# Refining a minibinder against an archaeal PIN domain

The surface covered by the starting binder ran from the target's N-terminus, across a hydrophobic patch bordered by acidic residues, to the positively charged end of a helix. The target was an archaeal PIN domain-containing protein, and the binder was an 80-residue minibinder that met it with two helices. All structures and binding outcomes here were predicted by computer, and none came from an experiment.

Target sequence: MYNLLFDSDALIKLTHSEALIKVCVSFRCIITDDVKREVVDEGKKRFYPDAEIIEKLIEDNLLKIKNPKKKVEIKKNLGSGELSILSLNKEIKNHLIISDDKEFIKELEKEDIDFLIPGDLIILLKKMRKINQKEAKNYIEKMKVFIREEDYKKFKKELEGK

Starting binder: PSMAEIEREIARLKREIAGLSAELNAVIIAWEQAERIRDAAGSGAIQREIDDLNGRILVIMRKLFTAERKLREARRRRRQ

Backbone model:
């Protein structure tokens, strides 16, 4: 069974677009403790409502915690959450990293590690009929300010091509 | 690489993407049918099939993403 493995950036973008709950009920979703600290603990200190949403998904076991046994060596352009995702990626099979962070994606590409971005999951949910066309367009529109213009145009074109 | 080689790679990637898209649609249809059977019958046996189909969907999505990224790169090379 495949697992989705999220970094902090992907969780925040999916939460802001209001799509994270639909993703977590549709797929097996995993983060590390380091990612949880970044999005829940730090978010609570700043009173961001995203932190409460993500924490509830963890409490409801819709977003599961899994940690690497060994950490990879520190990479100077990556935070502890991203290093933990790389470490876990070396240890588990049948997973897919979800990220939209520019520096992390550069590292994934250098290491030839496959990934998807948050909008790809919206397109997949629509294809799986878990959301309709109107809902998919709404999620992509709410995500627009957080994603690259070329990715936004790609997702709009994909939704229109059915 | 020559312009001719770049155009051949673009054509190959377009065919690969089309094939993966068709496969994805077929597997999603099978997954949707299995979900309806589970909802109607409550059978635990169908759950293993649903889980296997979920895994196949994610593998296909990964392959699509890789091919689409390669296609964008090839198109940039064609620009000169």
């Amino acid at each position: 069974m495949y697992n989705l493995l999220f970094d902090s950036d992907a969780l925040i973008k999916l939460t802001h677009s209001e799509a994270l709950i639909k993703v977590c009920v549709s797929f097996r979703c995993i983060i590390t403790d380091d990612v949880k600290r970044e999005v829940v603990d730090e978010g609570k200190k700043r009173f961001y409502p995203d932190a409460e949403i993500i924490e509830k998904l963890i409490e409801d076991n819709l977003l599961k915690i899994k940690n690497p046994k060994k950490k990879v060596e520190i990479k100077k352009n990556l935070g502890s959450g991203e290093l933990s995702i790389l470490s876990l990626n070396k240890e588990i099979k049948n997973h897919l990293i979800i990220s939209d962070d520019k520096e992390f994606i550069k590292e994934l590409e250098k290491e030839d590690i496959d990934f998807l971005i948050p909008g790809d999951l919206i397109i997949l949910l629509k294809k799986m009929r878990k959301i309709n066309q109107k809902e998919a367009k709404n999620y992509i529109e709410k995500m627009k300010v957080f994603i690259r213009e070329e990715d936004y145009k790609k997702f709009k074109k994909e939704l229109e091509g059915k | 690489p020559s312009m001719a080689e770049i155009e051949r790679e673009i054509a190959r990637l377009k065919r690969e993407i089309a094939g993966l898209s068709a496969e994805l649609n077929a597997v999603i249809i099978a997954w949707e049918q299995a979900e309806r059977i589970r909802d109607a019958a409550g059978s635990g046996a169908i759950q293993r099939e649903i889980d296997d189909l979920n895994g196949r969907i994610l593998v296909i999505m990964r392959k699509l993403f890789t091919a689409e990224r390669k296609l964008r790169e090839a198109r940039r090379r064609r620009r000169q």

On binder helix 1, L24, I28, W31 and E32 covered target residues K127 to K130. On helix 2, I57, L58, M61 and F65 lay against hydrophobic target residues including Y2, L116 and L124, while R62 formed a salt bridge with target D114.

## Round 1: A22R and N54R

Together, A22R and N54R left predicted binding about the same, and neither was kept. Position 22 on helix 1 made no stable contact before or after. On helix 2, N54 had grazed target M128, whereas arginine merely brushed target M1, S26 and F27.

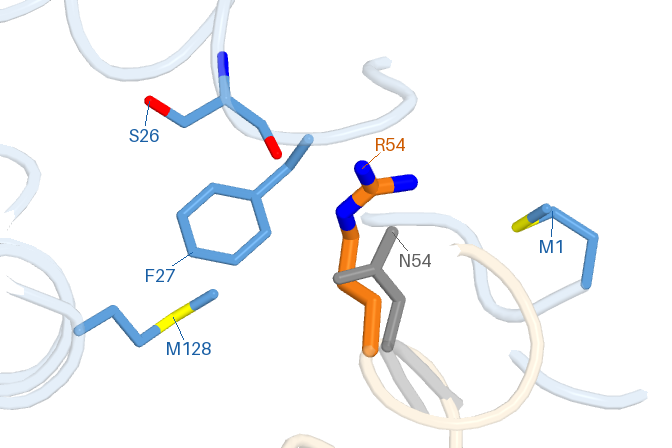
N54R near target M1, S26, F27 and M128, with the old side chain gray, the new one orange and target residues blue. The close-ups each come from a single predicted structure, whose polar contacts are dashed; a bond that most other predictions lack is treated as absent in the text.

## Round 2: E68L and R69W

With E68L and R69W on helix 2, the binder was predicted to bind worse, so both were dropped. E68 had skimmed target K154, and R69 had rested against target E109. The variant could not be placed reliably, leaving the cause unclear.

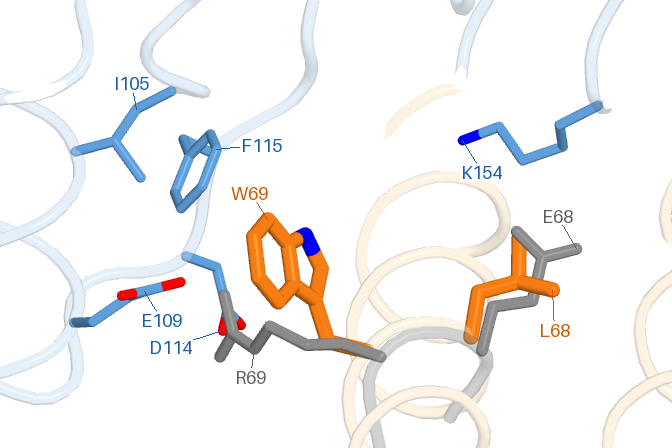
E68L and R69W with target I105, E109, D114, F115 and K154.

## Round 3: E32N and E68I

The replacements E32N and E68I made little difference to expected affinity and were set aside. Neutral N32 gave up a salt bridge to target R129, and I68 lost a glancing contact with target K154. That bridge therefore seemed dispensable.

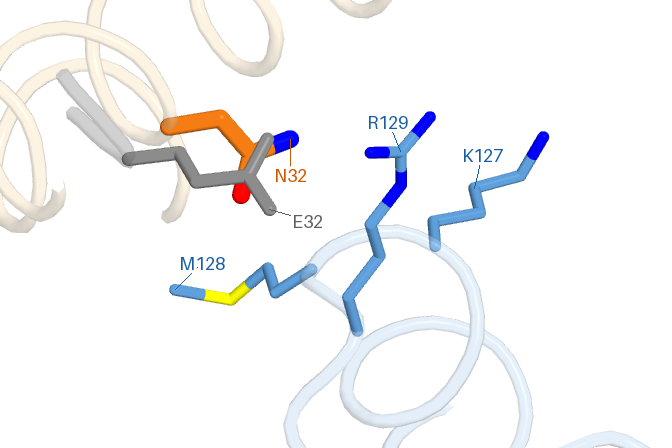
E32N beside target K127, M128 and R129.

## Round 4: G55Y

After G55Y on helix 2, the modelled interface was about as good as before. Glycine had hardly reached target Y2, while tyrosine leaned on both Y2 and N94. The added contact brought no evident benefit, and the starting design remained the current lead.

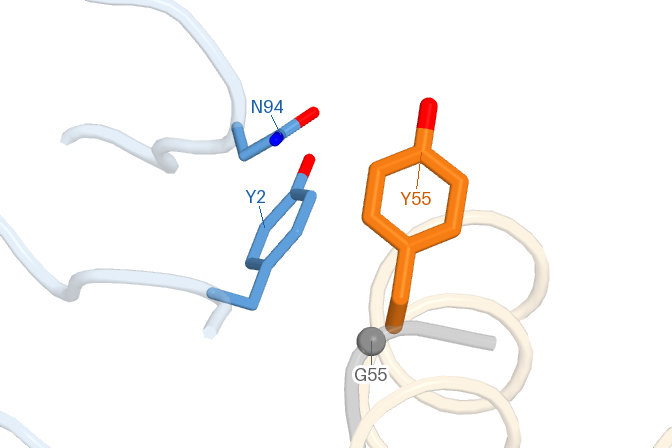
G55Y with target Y2 and N94.

## Round 5: K14H and R72Q

K14H and R72Q were predicted to strengthen binding, and both entered the current lead. Position 14 on helix 1 had no lasting contact either way, but Q72 on helix 2 settled against target E150, which arginine had not engaged. Binder L58, M61 and F65 also gained packing, although T66 lost its hydrogen bond to target D114. A closer fit along helix 2 may explain the gain, but neither replacement was tried alone.

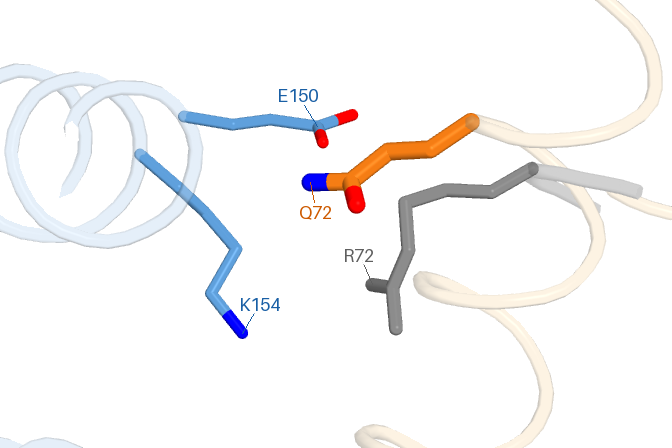
R72Q near target E150 and K154.

## Round 6: I28V and E68P

Under I28V and E68P, the modelled interface deteriorated sharply, and the pair was discarded. I28 had lain against target K127 and M128, and E68 had formed a salt bridge with target K154. No dependable binding mode emerged. Proline probably disrupted helix 2, though the shorter valine may also have cost packing.

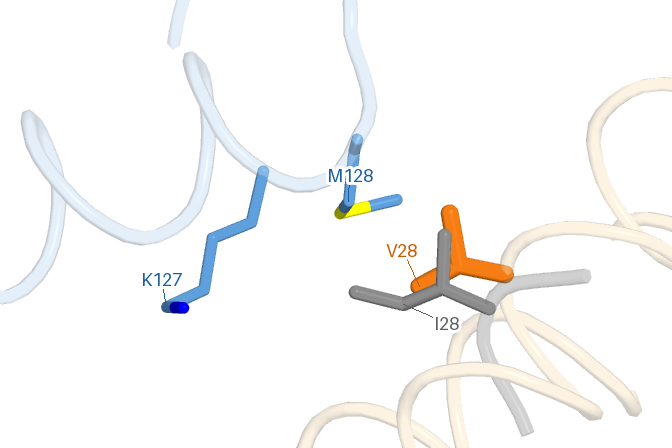
I28V with target K127 and M128.

## Round 7: N54R

On its own, N54R was expected to reduce affinity, so the current lead stood. Arginine exchanged a faint contact with target M128 for packing against target F27. These contacts did not explain the decline.

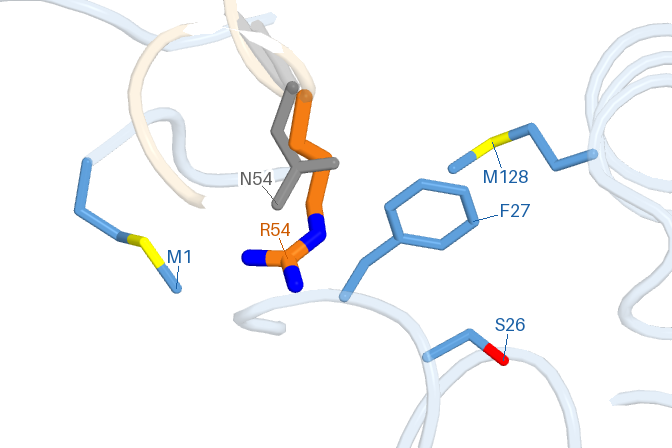
N54R among target M1, S26, F27 and M128.

## Round 8: R69Q

R69Q had no appreciable effect on predicted binding and was not retained. Glutamine lost arginine's salt bridge to target E109 and its packing against target F115, suggesting that those contacts contributed little in this arrangement.

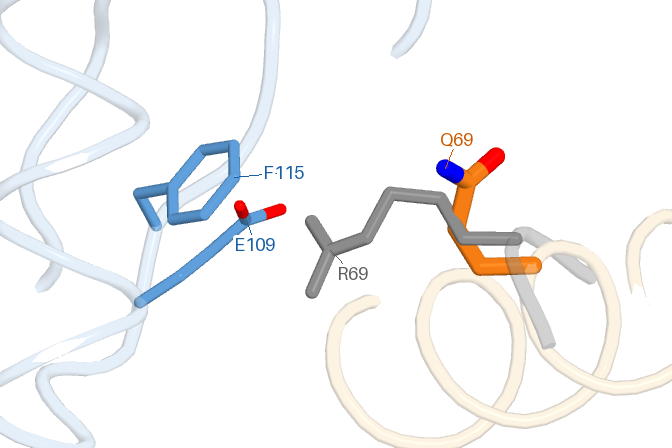
R69Q with target E109 and F115.

## Round 9: N25D and E32D

When N25D and E32D were made on helix 1, the modelled interface improved greatly, and the variant became the current lead. N25 had lacked a partner, but D25 formed a salt bridge with target R129, while position 32 released that same arginine.

The binder also shifted. Its L24 moved from target K127 to M128 and R129, and its I28 moved onto R129. Relocating the acidic partner about two helical turns plausibly seated the binder better, although the replacements' separate effects were unknown.

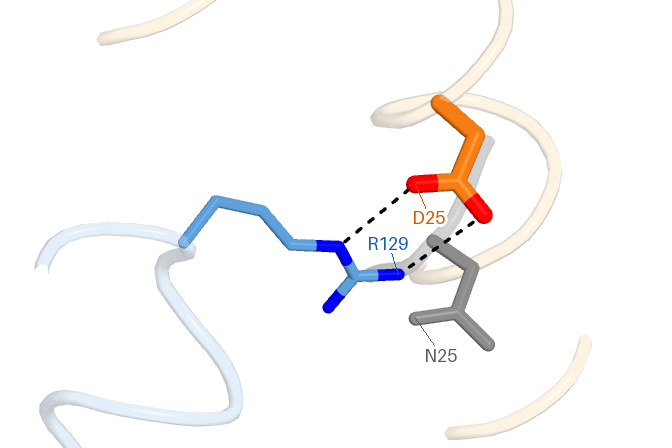
N25D and target R129, with the old binder superimposed on the new pose.

## Round 10: S21E

S21E, one turn earlier on helix 1, was expected to enhance affinity and was carried forward. Serine had shared a backbone hydrogen bond with target R129. The longer, negatively charged glutamate lay against target K127 and R129 and formed salt bridges with both, so charge complementarity was the likely reason.

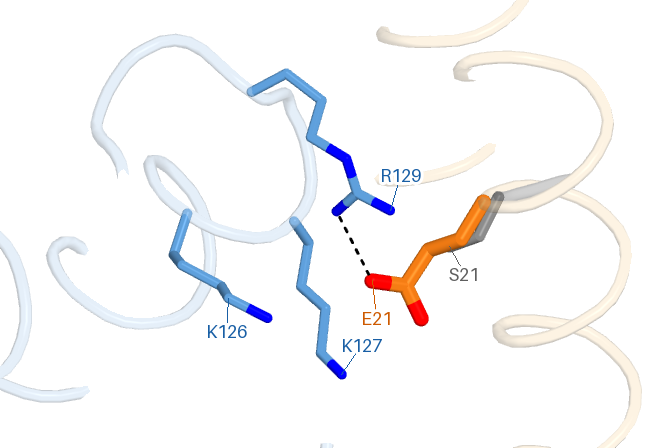
S21E beside target K126, K127 and R129.

## Round 11: N54R and E68Q

The design carrying N54R and E68Q was predicted to bind better and took over as the current lead. N54 had rested on target M128. Arginine kept that contact, hydrogen-bonded to the M128 backbone and reached target K130, despite their like charges. E68 had sat near the similarly negative target E158, whereas Q68 hydrogen-bonded to it and packed against target K154.

Relief of that repulsion may have helped. Arginine, unfavorable in round 7, also had different neighbors after the shift, but its own contribution here was not isolated.

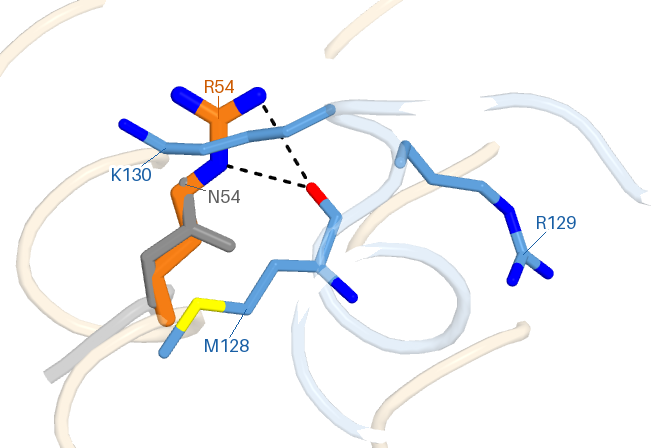
N54R with target M128, R129 and K130.

## Round 12: R62K

Expected affinity held steady with R62K, and arginine stayed. Lysine preserved the hydrogen bond to target Y2, the packing against L96 and the salt bridge to D114. Either long, positive side chain apparently suited this site.

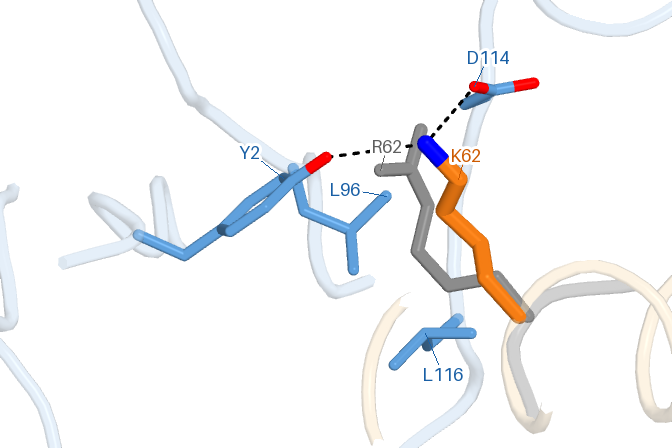
R62K among target Y2, L96, D114 and L116.

## Round 13: Q33E and I37R

Introducing Q33E and I37R left the modelled interface essentially unchanged, and neither was adopted. Both helix 1 positions lacked persistent target contacts before and after, which probably explained their tolerance.

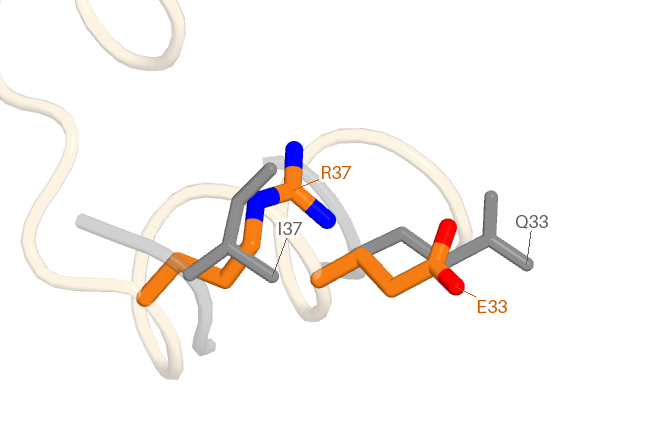
Q33E and I37R, with no target residue near enough to draw.

## Round 14: R62Q and R69Y

R62Q with R69Y was predicted to weaken binding, so both arginines remained. Q62 still touched target L96 but lost the bonds to Y2 and D114. In the current lead, R69 formed a salt bridge with target D120 and a hydrogen bond to the F115 backbone, and tyrosine replaced neither. The binder shifted too, and its E21 no longer packed against target K127. Losing positive charge opposite the target's aspartates was a plausible cause.

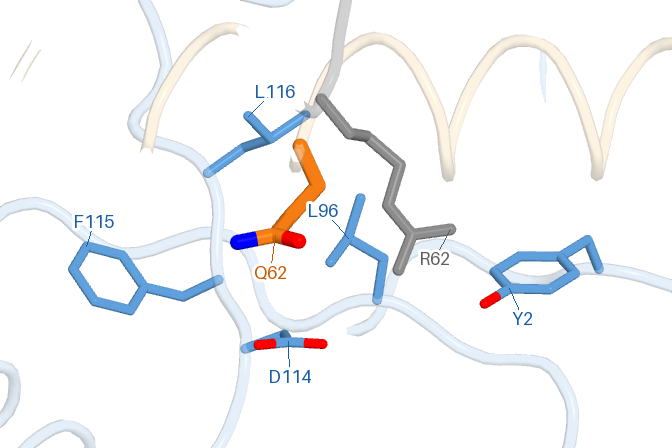
R62Q with target Y2, L96, D114, F115 and L116.

## Round 15: H14F and L58A

H14F and L58A were expected to reduce affinity severely and were rejected. H14 had by now acquired a hydrogen bond to target E158, and L58 had nestled against target Y2 and L124. Phenylalanine cannot make that bond, and alanine offers much less hydrophobic surface. Either loss could have mattered, but the variant yielded no trustworthy complex to inspect.

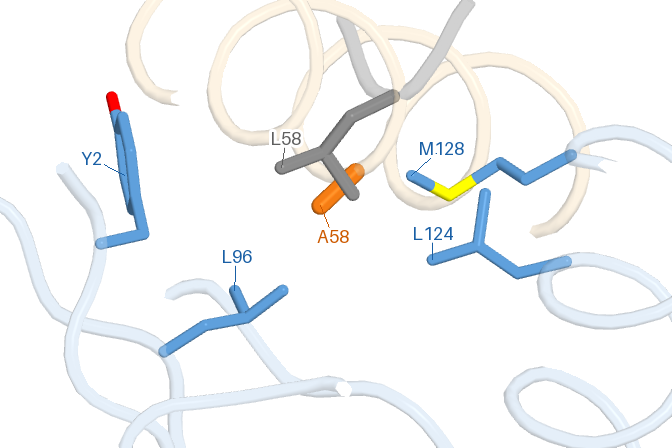
L58A with target Y2, L96, L124 and M128.

## Round 16: E21F and L58K

With E21F and L58K, the binder was predicted to bind far worse, and the current lead was retained. The variant's placement was uncertain. Presumably phenylalanine forfeited the salt bridges to target K127 and R129, while lysine brought a charge to the hydrophobic site at target Y2 and L124.

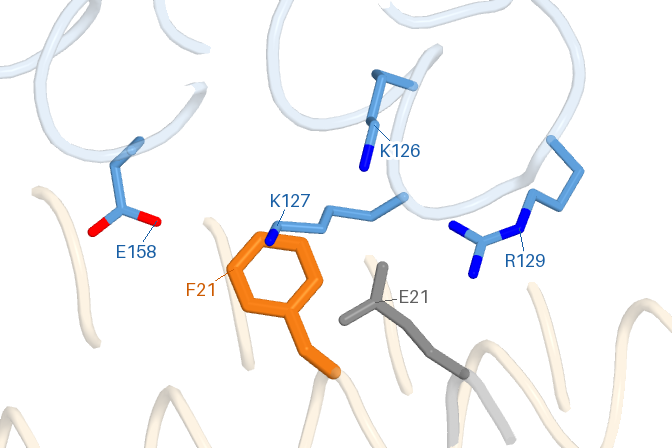
E21F near target K126, K127, R129 and E158, with the variant overlaid on the earlier design's pose.

## What this target wants from a binder

The best design came from round 11 and was predicted to bind far better than the start, with a confidently modelled interface. It carried K14H, S21E, N25D, E32D, N54R, E68Q and R72Q.

Final binder: PSMAEIEREIARLHREIAGLEAELDAVIIAWDQAERIRDAAGSGAIQREIDDLRGRILVIMRKLFTAQRKLQEARRRRRQ

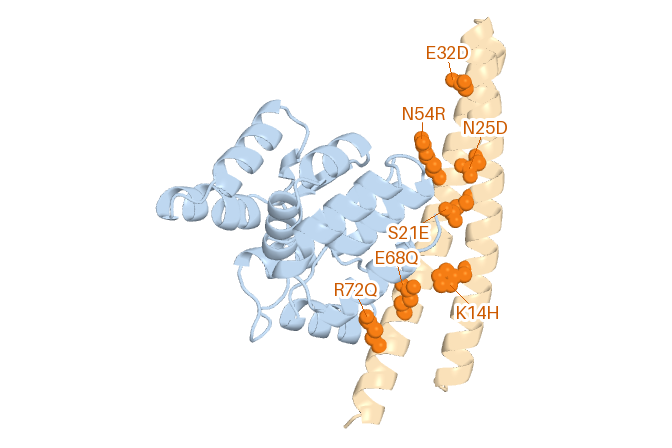
The final complex, with the target pale blue, the binder pale orange and side chains that differ from the start as orange spheres.

The predictions favored a hydrophobic center, with binder L24, L58, M61 and F65 covering target M128, Y2, L124, L116 and I123. Around it they favored complementary charges: acids at binder positions 21 and 25 facing the target's K127 and R129 patch, arginine or lysine at 62 facing D114, and arginine at 69 facing D120. Polar binder residues H14, Q68 and Q72 hydrogen-bonded to the target's acidic E150, D151 and E158 region, while binder R54 bonded to the target M128 backbone in the shifted arrangement.

The predictions disfavored variants with proline in helix 2, a small or charged residue at 58, or aromatics replacing the polar contacts at 14, 21 and 69, although each of these warnings came from paired replacements. Changes at binder positions without target contacts, such as 22, 33 and 37, offered no computed gain.